Side-chain replacements in a minibinder for an N-acetyltransferase domain-containing protein

The starting design was a helical minibinder of 92 residues, set against an N-acetyltransferase domain-containing protein.

Starting binder: SIEEAFYERVFAIQDDESSSLDEFFRAFSRAQDEALEELRAEGDPESEQALRKLELQRLLINDMPEAKALAEELAKEPGELGDAARTALEWM

Target: MIRKLDIKDLASCIKLFKQSVSMLCKNDYTKEQIHAWTNIDQKAWEEKFQKQLGFVYEEKDKIISFISINLKEKTLDLCFTYVNFAYQGYGKALLEFALKNYPYNEIYTFASLSAKNFFLKAGFKIIKENIAIRDQQELKNFLMKKEIN

In silico complex, binder last:
């Protein structure tokens, strides 16, 4: 079932994020790039969960997938699904639900190499290639935009 | 069933607070391998459907080139297995 993201979910979502990036993105990024990506600032994530519009897909009290949108920047910030449930429609369901609750007519995201096709099929278009710098690692991603009618 | 036991095991692996990422990878891969082995050994129709579903998921998770062809083949089937394959194809 889909519910609002809550600060109590922080630890579980961080763990899910690290597990999913490390396993699902290993063919698109080096081990060092994945380590840099997953070496997150916990205080920054706490602020995201307090301030952003977020939702979780939950079954039997376990978080399967979560999404978070920065409304001020009109940016989909986080969208991750637990490894075993990848490619089964949970991310799509969360995105569709979140956009019904989203009050603007456009949204951006910085899509990883691994997430690019998911966002293309969700109606986002690539605006430009981008390189994120994390712990001296360069991680290529894509600035993408969806118009919401 | 073997499939139900597998799902309980992967949630337990997710919740293991003491495991490193390397320990997570090994435990998850071992759970997949053991479930596939057990499903192959059973040989009944229900186990065969679970086997094909789990094999598709393993190929998808590891970004294997065979995943698309298997999903396209399975998408022709009615029922839960075909539904899972059609869902997977939406994101390829």
């Amino acid at each position: 079932m889909i519910r609002k993201l809550d600060i109590k979910d922080l630890a579980s979502c961080i763990k899910l994020f690290k597990q999913s990036v490390s396993m699902l993105c290993k063919n698109d990024y080096t081990k060092e790039q994945i380590h840099a990506w997953t070496n997150i600032d916990q205080k920054a994530w706490e602020e995201k969960f307090q301030k952003q519009l977020g939702f979780v897909y939950e079954e039997k009290d376990k978080i399967i997938s979560f999404i978070s949108i920065n409304l001020k920047e009109k940016t989909l910030d986080l969208c991750f699904t637990y490894v075993n449930f990848a490619y089964q429609g949970y991310g799509k369901a969360l995105l569709e639900f979140a956009l019904k609750n989203y009050p603007y007519n456009e949204i951006y995201t910085f899509a990883s190499l691994s997430a690019k096709n998911f966002f293309l099929k969700a109606g986002f278009k690539i605006i430009k290639e981008n390189i994120a710098i994390r712990d001296q690692q360069e991680l290529k991603n894509f600035l993408m935009k969806k118009e919401i009618n | 069933s073997i499939e139900e036991a597998f799902y309980e095991r992967v949630f337990a692996i997710q919740d293991d607070e003491s495991s490193s990422l390397d320990e997570f990878f090994r435990a998850f891969s071992r759970a997949q391998d053991e479930a596939l082995e057990e499903l192959r050994a059973e040989g009944d129709p229900e186990s065969e459907q679970a086997l094909r579903k789990l094999e598709l998921q393993r190929l998808l998770i590891n970004d294997m080139p065979e995943a698309k062809a298997l999903a396209e083949e399975l998408a022709k089937e009615p029922g839960e297995l075909g539904d899972a394959a059609r869902t997977a194809l939406e994101w390829m």

Binder helices 1 to 3 gathered around the target's Y82–Y87 loop, with F24, F25, F28 and I61 covering target Q19, M23 and V83 between them. Binder helix 5 ran past target Q88 toward K92, F118 and K121. All structures and binding effects here were computed, and none was tested experimentally.

Trial 1. According to the prediction, F24Y/F25I/W91K made the binder worse at holding the target. Y24 exchanged target Y82 and V83 for M23, I25 lost target S22, and K91 left target K92 and K121 for Y87 while keeping F118. Thinner packing or a positive charge near those lysines could have been responsible. The starting design remained the current lead.

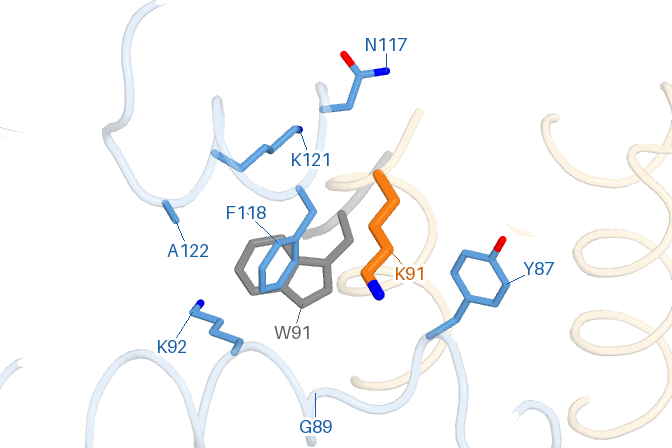
W91K near target Y87, K92, F118 and K121, with the old side chain gray, the new one orange and target residues blue. Dashes in these pictures mark polar contacts in a single prediction; some don't hold up in repeat predictions, and the text doesn't count them.

Trial 2. F28Y/L60F left predicted binding about the same. Y28 gained a hydrogen bond to target N84 but lost V83, while F60 met target Y87 as the leucine had. Gains and losses may have cancelled, and neither replacement was kept.

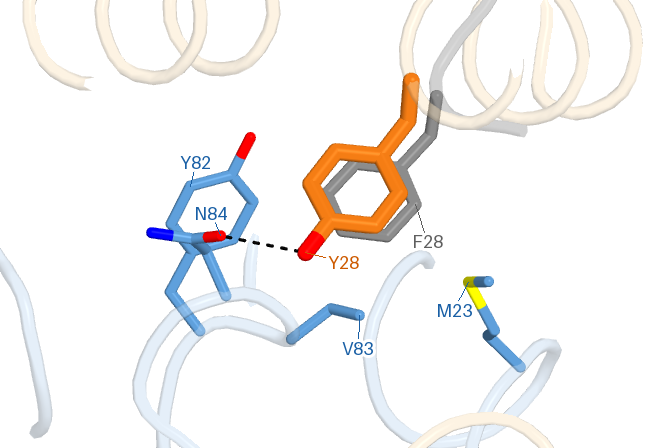
F28Y beside target M23, V83 and N84.

Trial 3. The computed effect of Q14L/E17L/A88G was strongly unfavorable, and the variant could not be placed reliably. Binder Q14 had lain against target Y82 and made a backbone hydrogen bond with K15, whereas E17 and A88 were peripheral. Glycine can destabilize a helix, but no single cause could be identified.

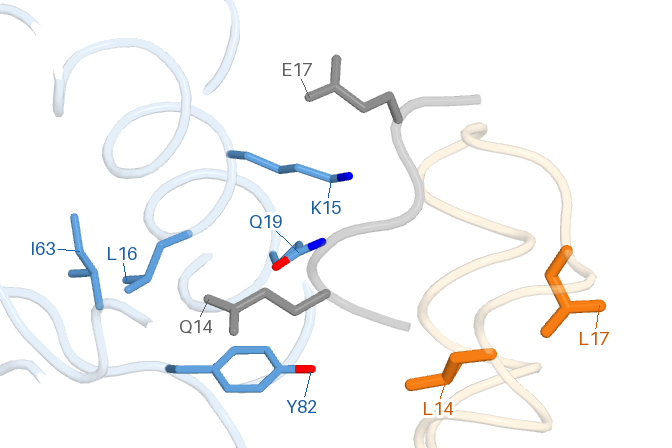
Q14L and E17L near target K15, Q19 and Y82, with the variant laid onto the earlier pose.

Trial 4. Following W91D, the binder was expected to bind more tightly. The tryptophan had rested against target K92, F118 and K121; the aspartate instead touched Y87 and hydrogen-bonded to the backbone of Q88 and G89. A short carboxylate is a good partner for exposed backbone amides, which probably outweighed the lost aromatic surface. This became the current lead.

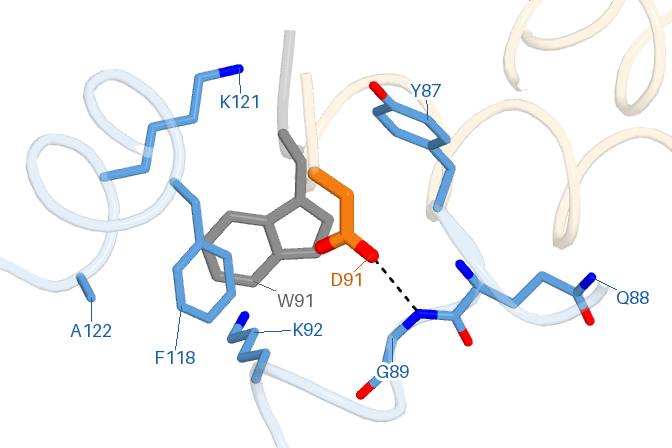
W91D among target Y87, Q88, G89, K92 and F118.

Trial 5. For F28H, the model gave impaired binding. Histidine kept target N84 but let go of M23 and V83, suggesting that a smaller, more polar ring covered this hydrophobic patch poorly. The phenylalanine stayed.

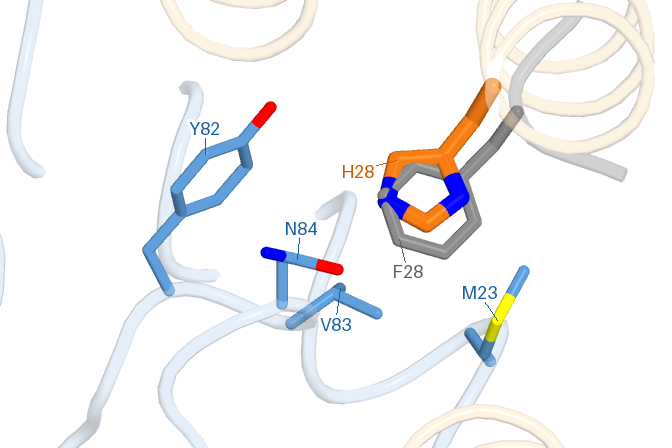
F28H facing target M23, V83 and N84.

Trial 6. E17D/L60V was predicted to make the binder far worse at holding the target, with no dependable placement. Binder E17 had only grazed target K15, while L60 had leaned on Y87. Both side chains became shorter, and valine suits helices less well, but the two effects were not separated.

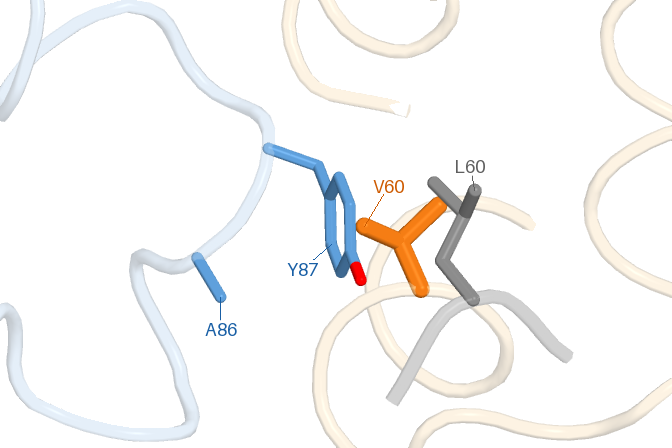
L60V near target A86 and Y87, with the variant laid onto the earlier pose.

Trial 7. With D63F/A85L/D91L, modeled binding was greatly diminished and the binder's position became uncertain. Leucine could not reproduce the side-chain hydrogen bonds from binder D91 to target Q88 and G89. Binder D63 and A85 had made little or no target contact, though bulkier residues there might have disturbed the fold.

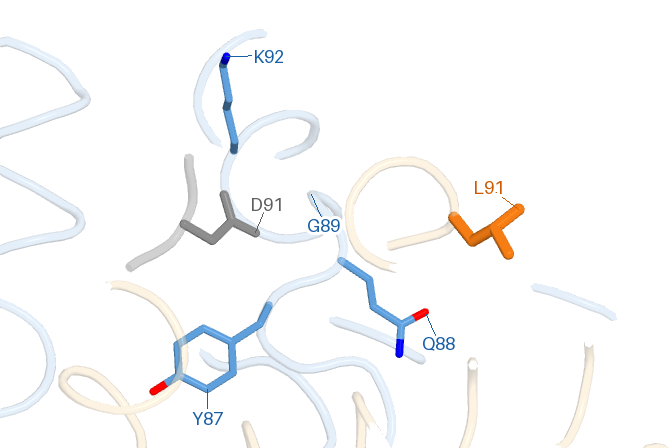
D91L near target Y87, Q88 and G89, with the variant laid onto the earlier pose.

Trial 8. The predicted effect of Q14H/T87H was markedly unfavorable. In the current lead, Q14 simply lay against target Y82; H14 also reached K15, L16 and Q19, with hydrogen bonds to K15 and Q19. Binder H87 retained the threonine's contact with target Q88. The richer set of contacts did not explain the decline.

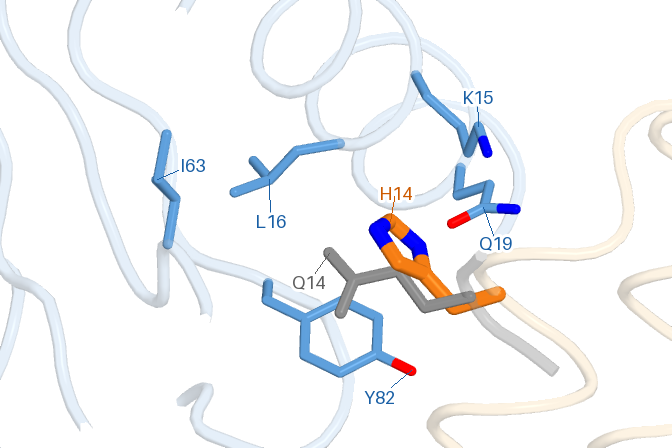
Q14H among target K15, L16, Q19 and Y82.

Trial 9. After Q14T, the binder was expected to bind less tightly. Threonine stayed against target Y82, hydrogen-bonded to it and made a backbone hydrogen bond with K15. Its branched side chain may have been awkward in helix 1, but the contacts themselves offered no reason for the loss.

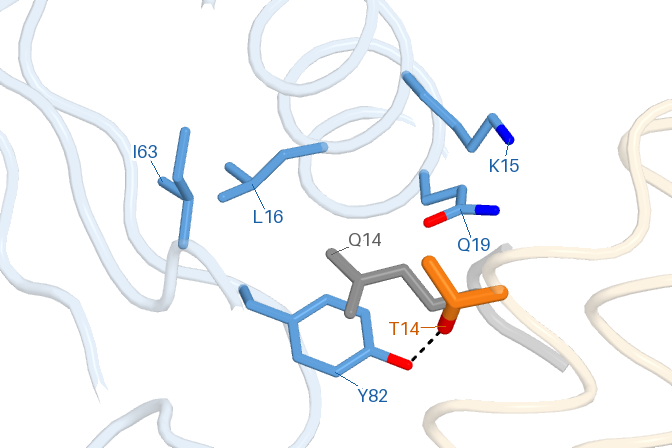
Q14T beside target K15 and Y82.

Trial 10. Modeling I61Q gave severely impaired binding and no trustworthy arrangement of the complex. The isoleucine had nestled among target M23, L24 and V83. A polar amide would probably pay to shed its water there without finding partners, so this single replacement pointed to binder position 61 as a hydrophobic anchor.

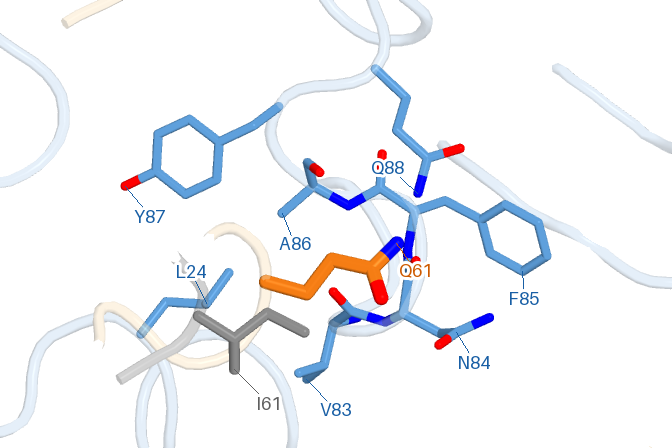
I61Q near target L24, V83 and Y87, with the variant laid onto the earlier pose.

Trial 11. In the prediction, Q14F made the binder worse at holding the target. The ring kept target Y82 and reached L16 and Q19, with a backbone hydrogen bond to K15. As with histidine and threonine, added contacts brought no benefit, perhaps because the flexible glutamine fitted with less strain.

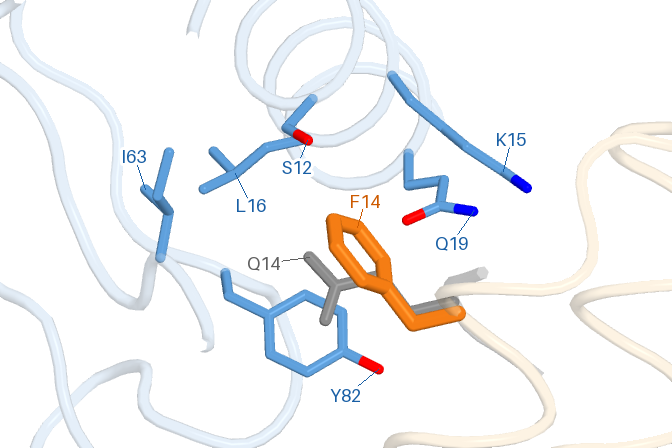
Q14F among target K15, L16, Q19 and Y82.

Trial 12. F11R/D91L sharply diminished computed binding. Binder F11 had lain against target K62 and F85, and arginine traded both for a hydrogen bond to the backbone of target K60. L91 touched target Y87 and F118 but lacked the aspartate's hydrogen bonds. Binder V10 also lost its backbone bond to target Y82. Either replacement could have been costly, and the W91D design remained the current lead.

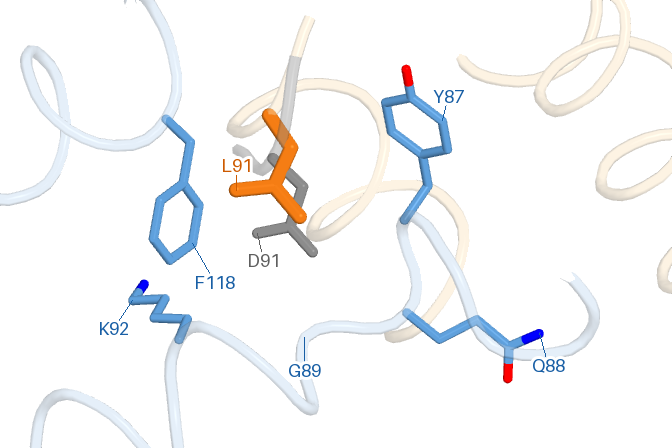
D91L beside target Y87, Q88, G89 and F118.

Trial 13. The modeled effect of F25E/F28Y was favorable. E25 gave up target S22, stayed against M23 and formed a salt bridge with K26, a sensible use of a side chain with a nonpolar stem and a charged tip. Y28 hydrogen-bonded to target N84, this time keeping both M23 and V83. Elsewhere, binder E17 paired with target K15 and F24 reached M23. Neither replacement was tested alone, and both passed into the current lead.

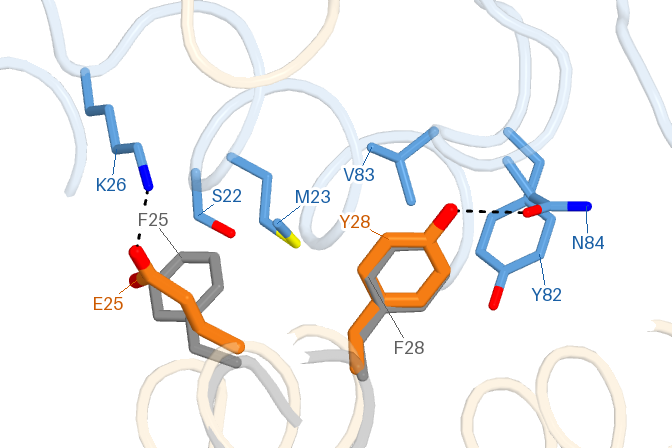
F28Y and F25E near target M23, K26, V83 and N84.

Trial 14. With Q14M/L21E, the binder was expected to bind less tightly. M14 kept target Y82 but lacked the backbone hydrogen bond that Q14 now made with Q19. E21 remained against target K18 and S22 but also lost Q19. The loosened hold on that residue may have mattered, as may the loss of binder E17's salt bridge with target K15.

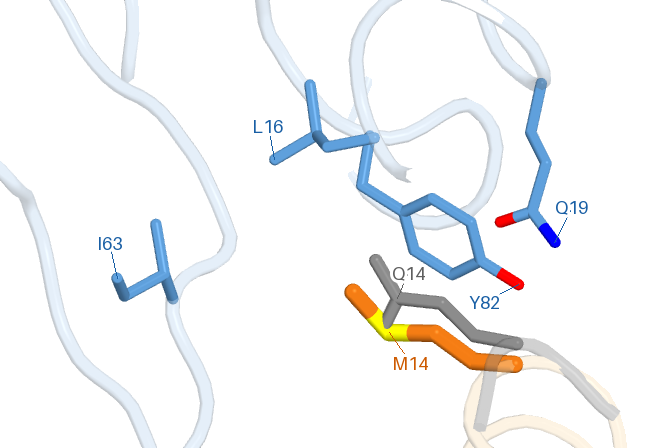
Q14M near target L16, Q19 and Y82.

Trial 15. For Y28F/L60Q/A84F, the model gave improved binding. Restoring F28 removed the hydrogen bond to target N84 but preserved contact with M23, V83 and N84, so the hydroxyl appeared dispensable. Q60 still lay against target Y87, and binder F84 reached target Q88, where the alanine had made no lasting contact. Binder M64 also met target Y87, while I61 gained M23 and a backbone bond to N27 but lost L24. Broader coverage of target Y87 and Q88 plausibly helped, and all three replacements entered the current lead together.

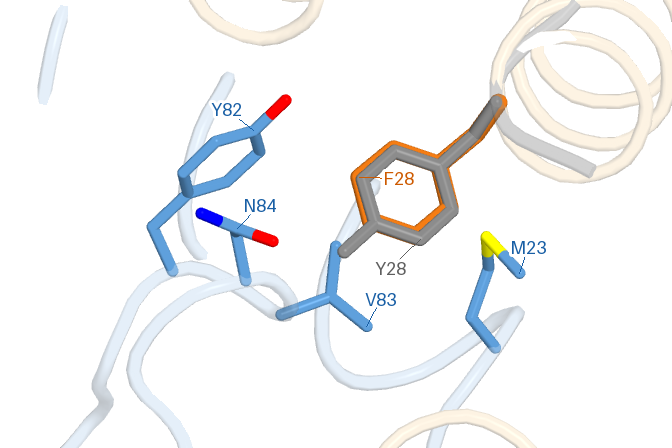
Y28F against target M23, V83 and N84.

Trial 16. I13L/L21E was predicted to make the binder worse at holding the target. Binder position 13 stayed at the fringe of the interface. E21 kept target K18 but shifted from Q19 to S22, and binder Q14 lost its backbone bond to target Q19. The hold on Q19 again seemed the likely casualty.

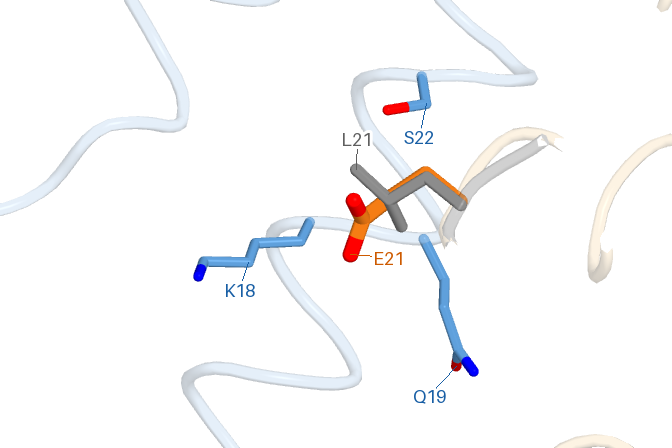
L21E beside target K18, Q19 and S22.

Trial 17. L21E alone greatly diminished predicted binding. Glutamate again exchanged target Q19 for S22 and formed no salt bridge with K18, suggesting that the leucine's nonpolar packing was what counted. Farther away, binder I61, N62 and M64 lost contacts with target N27, K26 and Y87, respectively. Why the penalty exceeded those in trials 14 and 16 was unclear.

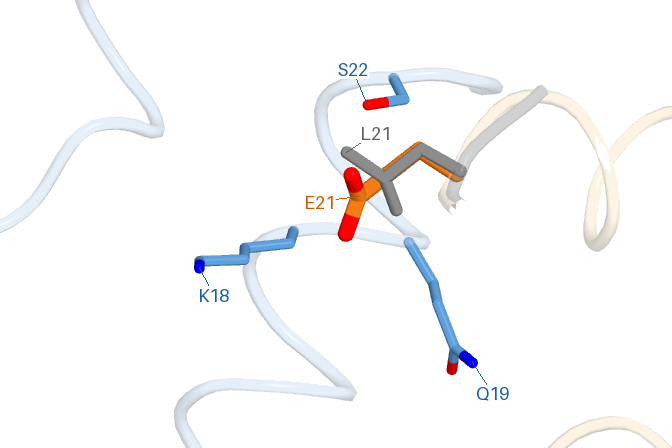
L21E facing target K18, Q19 and S22.

The best design was that of trial 15, which differed from the start by F25E/L60Q/A84F/W91D. Its predicted binding was far better than the starting design's, and its interface was modeled with confidence.

Final binder: SIEEAFYERVFAIQDDESSSLDEFERAFSRAQDEALEELRAEGDPESEQALRKLELQRLQINDMPEAKALAEELAKEPGELGDFARTALEDM

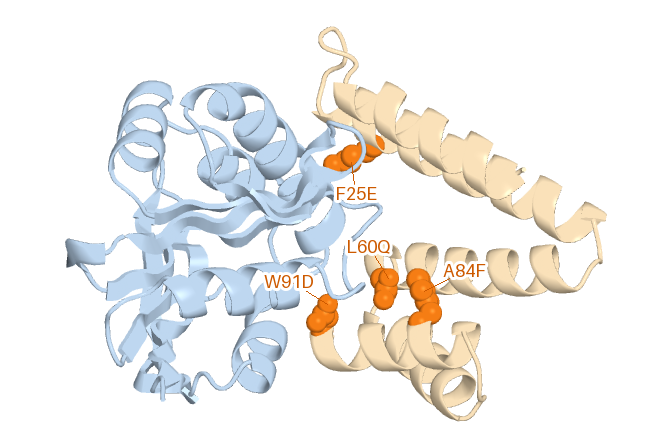
The final complex, with the target pale blue, the binder pale orange and side chains differing from the start as orange spheres.

The predictions favored a hydrophobic center, with binder F28 and I61 over target M23 and V83, F24 alongside, and L21 against target K18 and Q19. Histidine at 28, glutamine at 61 and glutamate at 21 each weakened modeled binding on their own, whereas tyrosine at 28 appeared tolerable. In helix 1 they favored keeping Q14 against target Y82, since no substitute improved on it, and, less certainly, F11 against target K62 and F85.

Toward the edges, the clearest predicted gain came from a short acidic residue, binder D91, at the backbone around target G89; every variant with lysine or leucine there fared worse, though always alongside other replacements. Binder E25 near target M23, Q60 at target Y87 and F84 at target Q88 were favored only in combinations, and E25's salt bridge with target K26 did not persist in the final model. Overall, the predictions favored preserving the nonpolar anchors and matching polar groups to specific partners over simply adding bulk or contacts.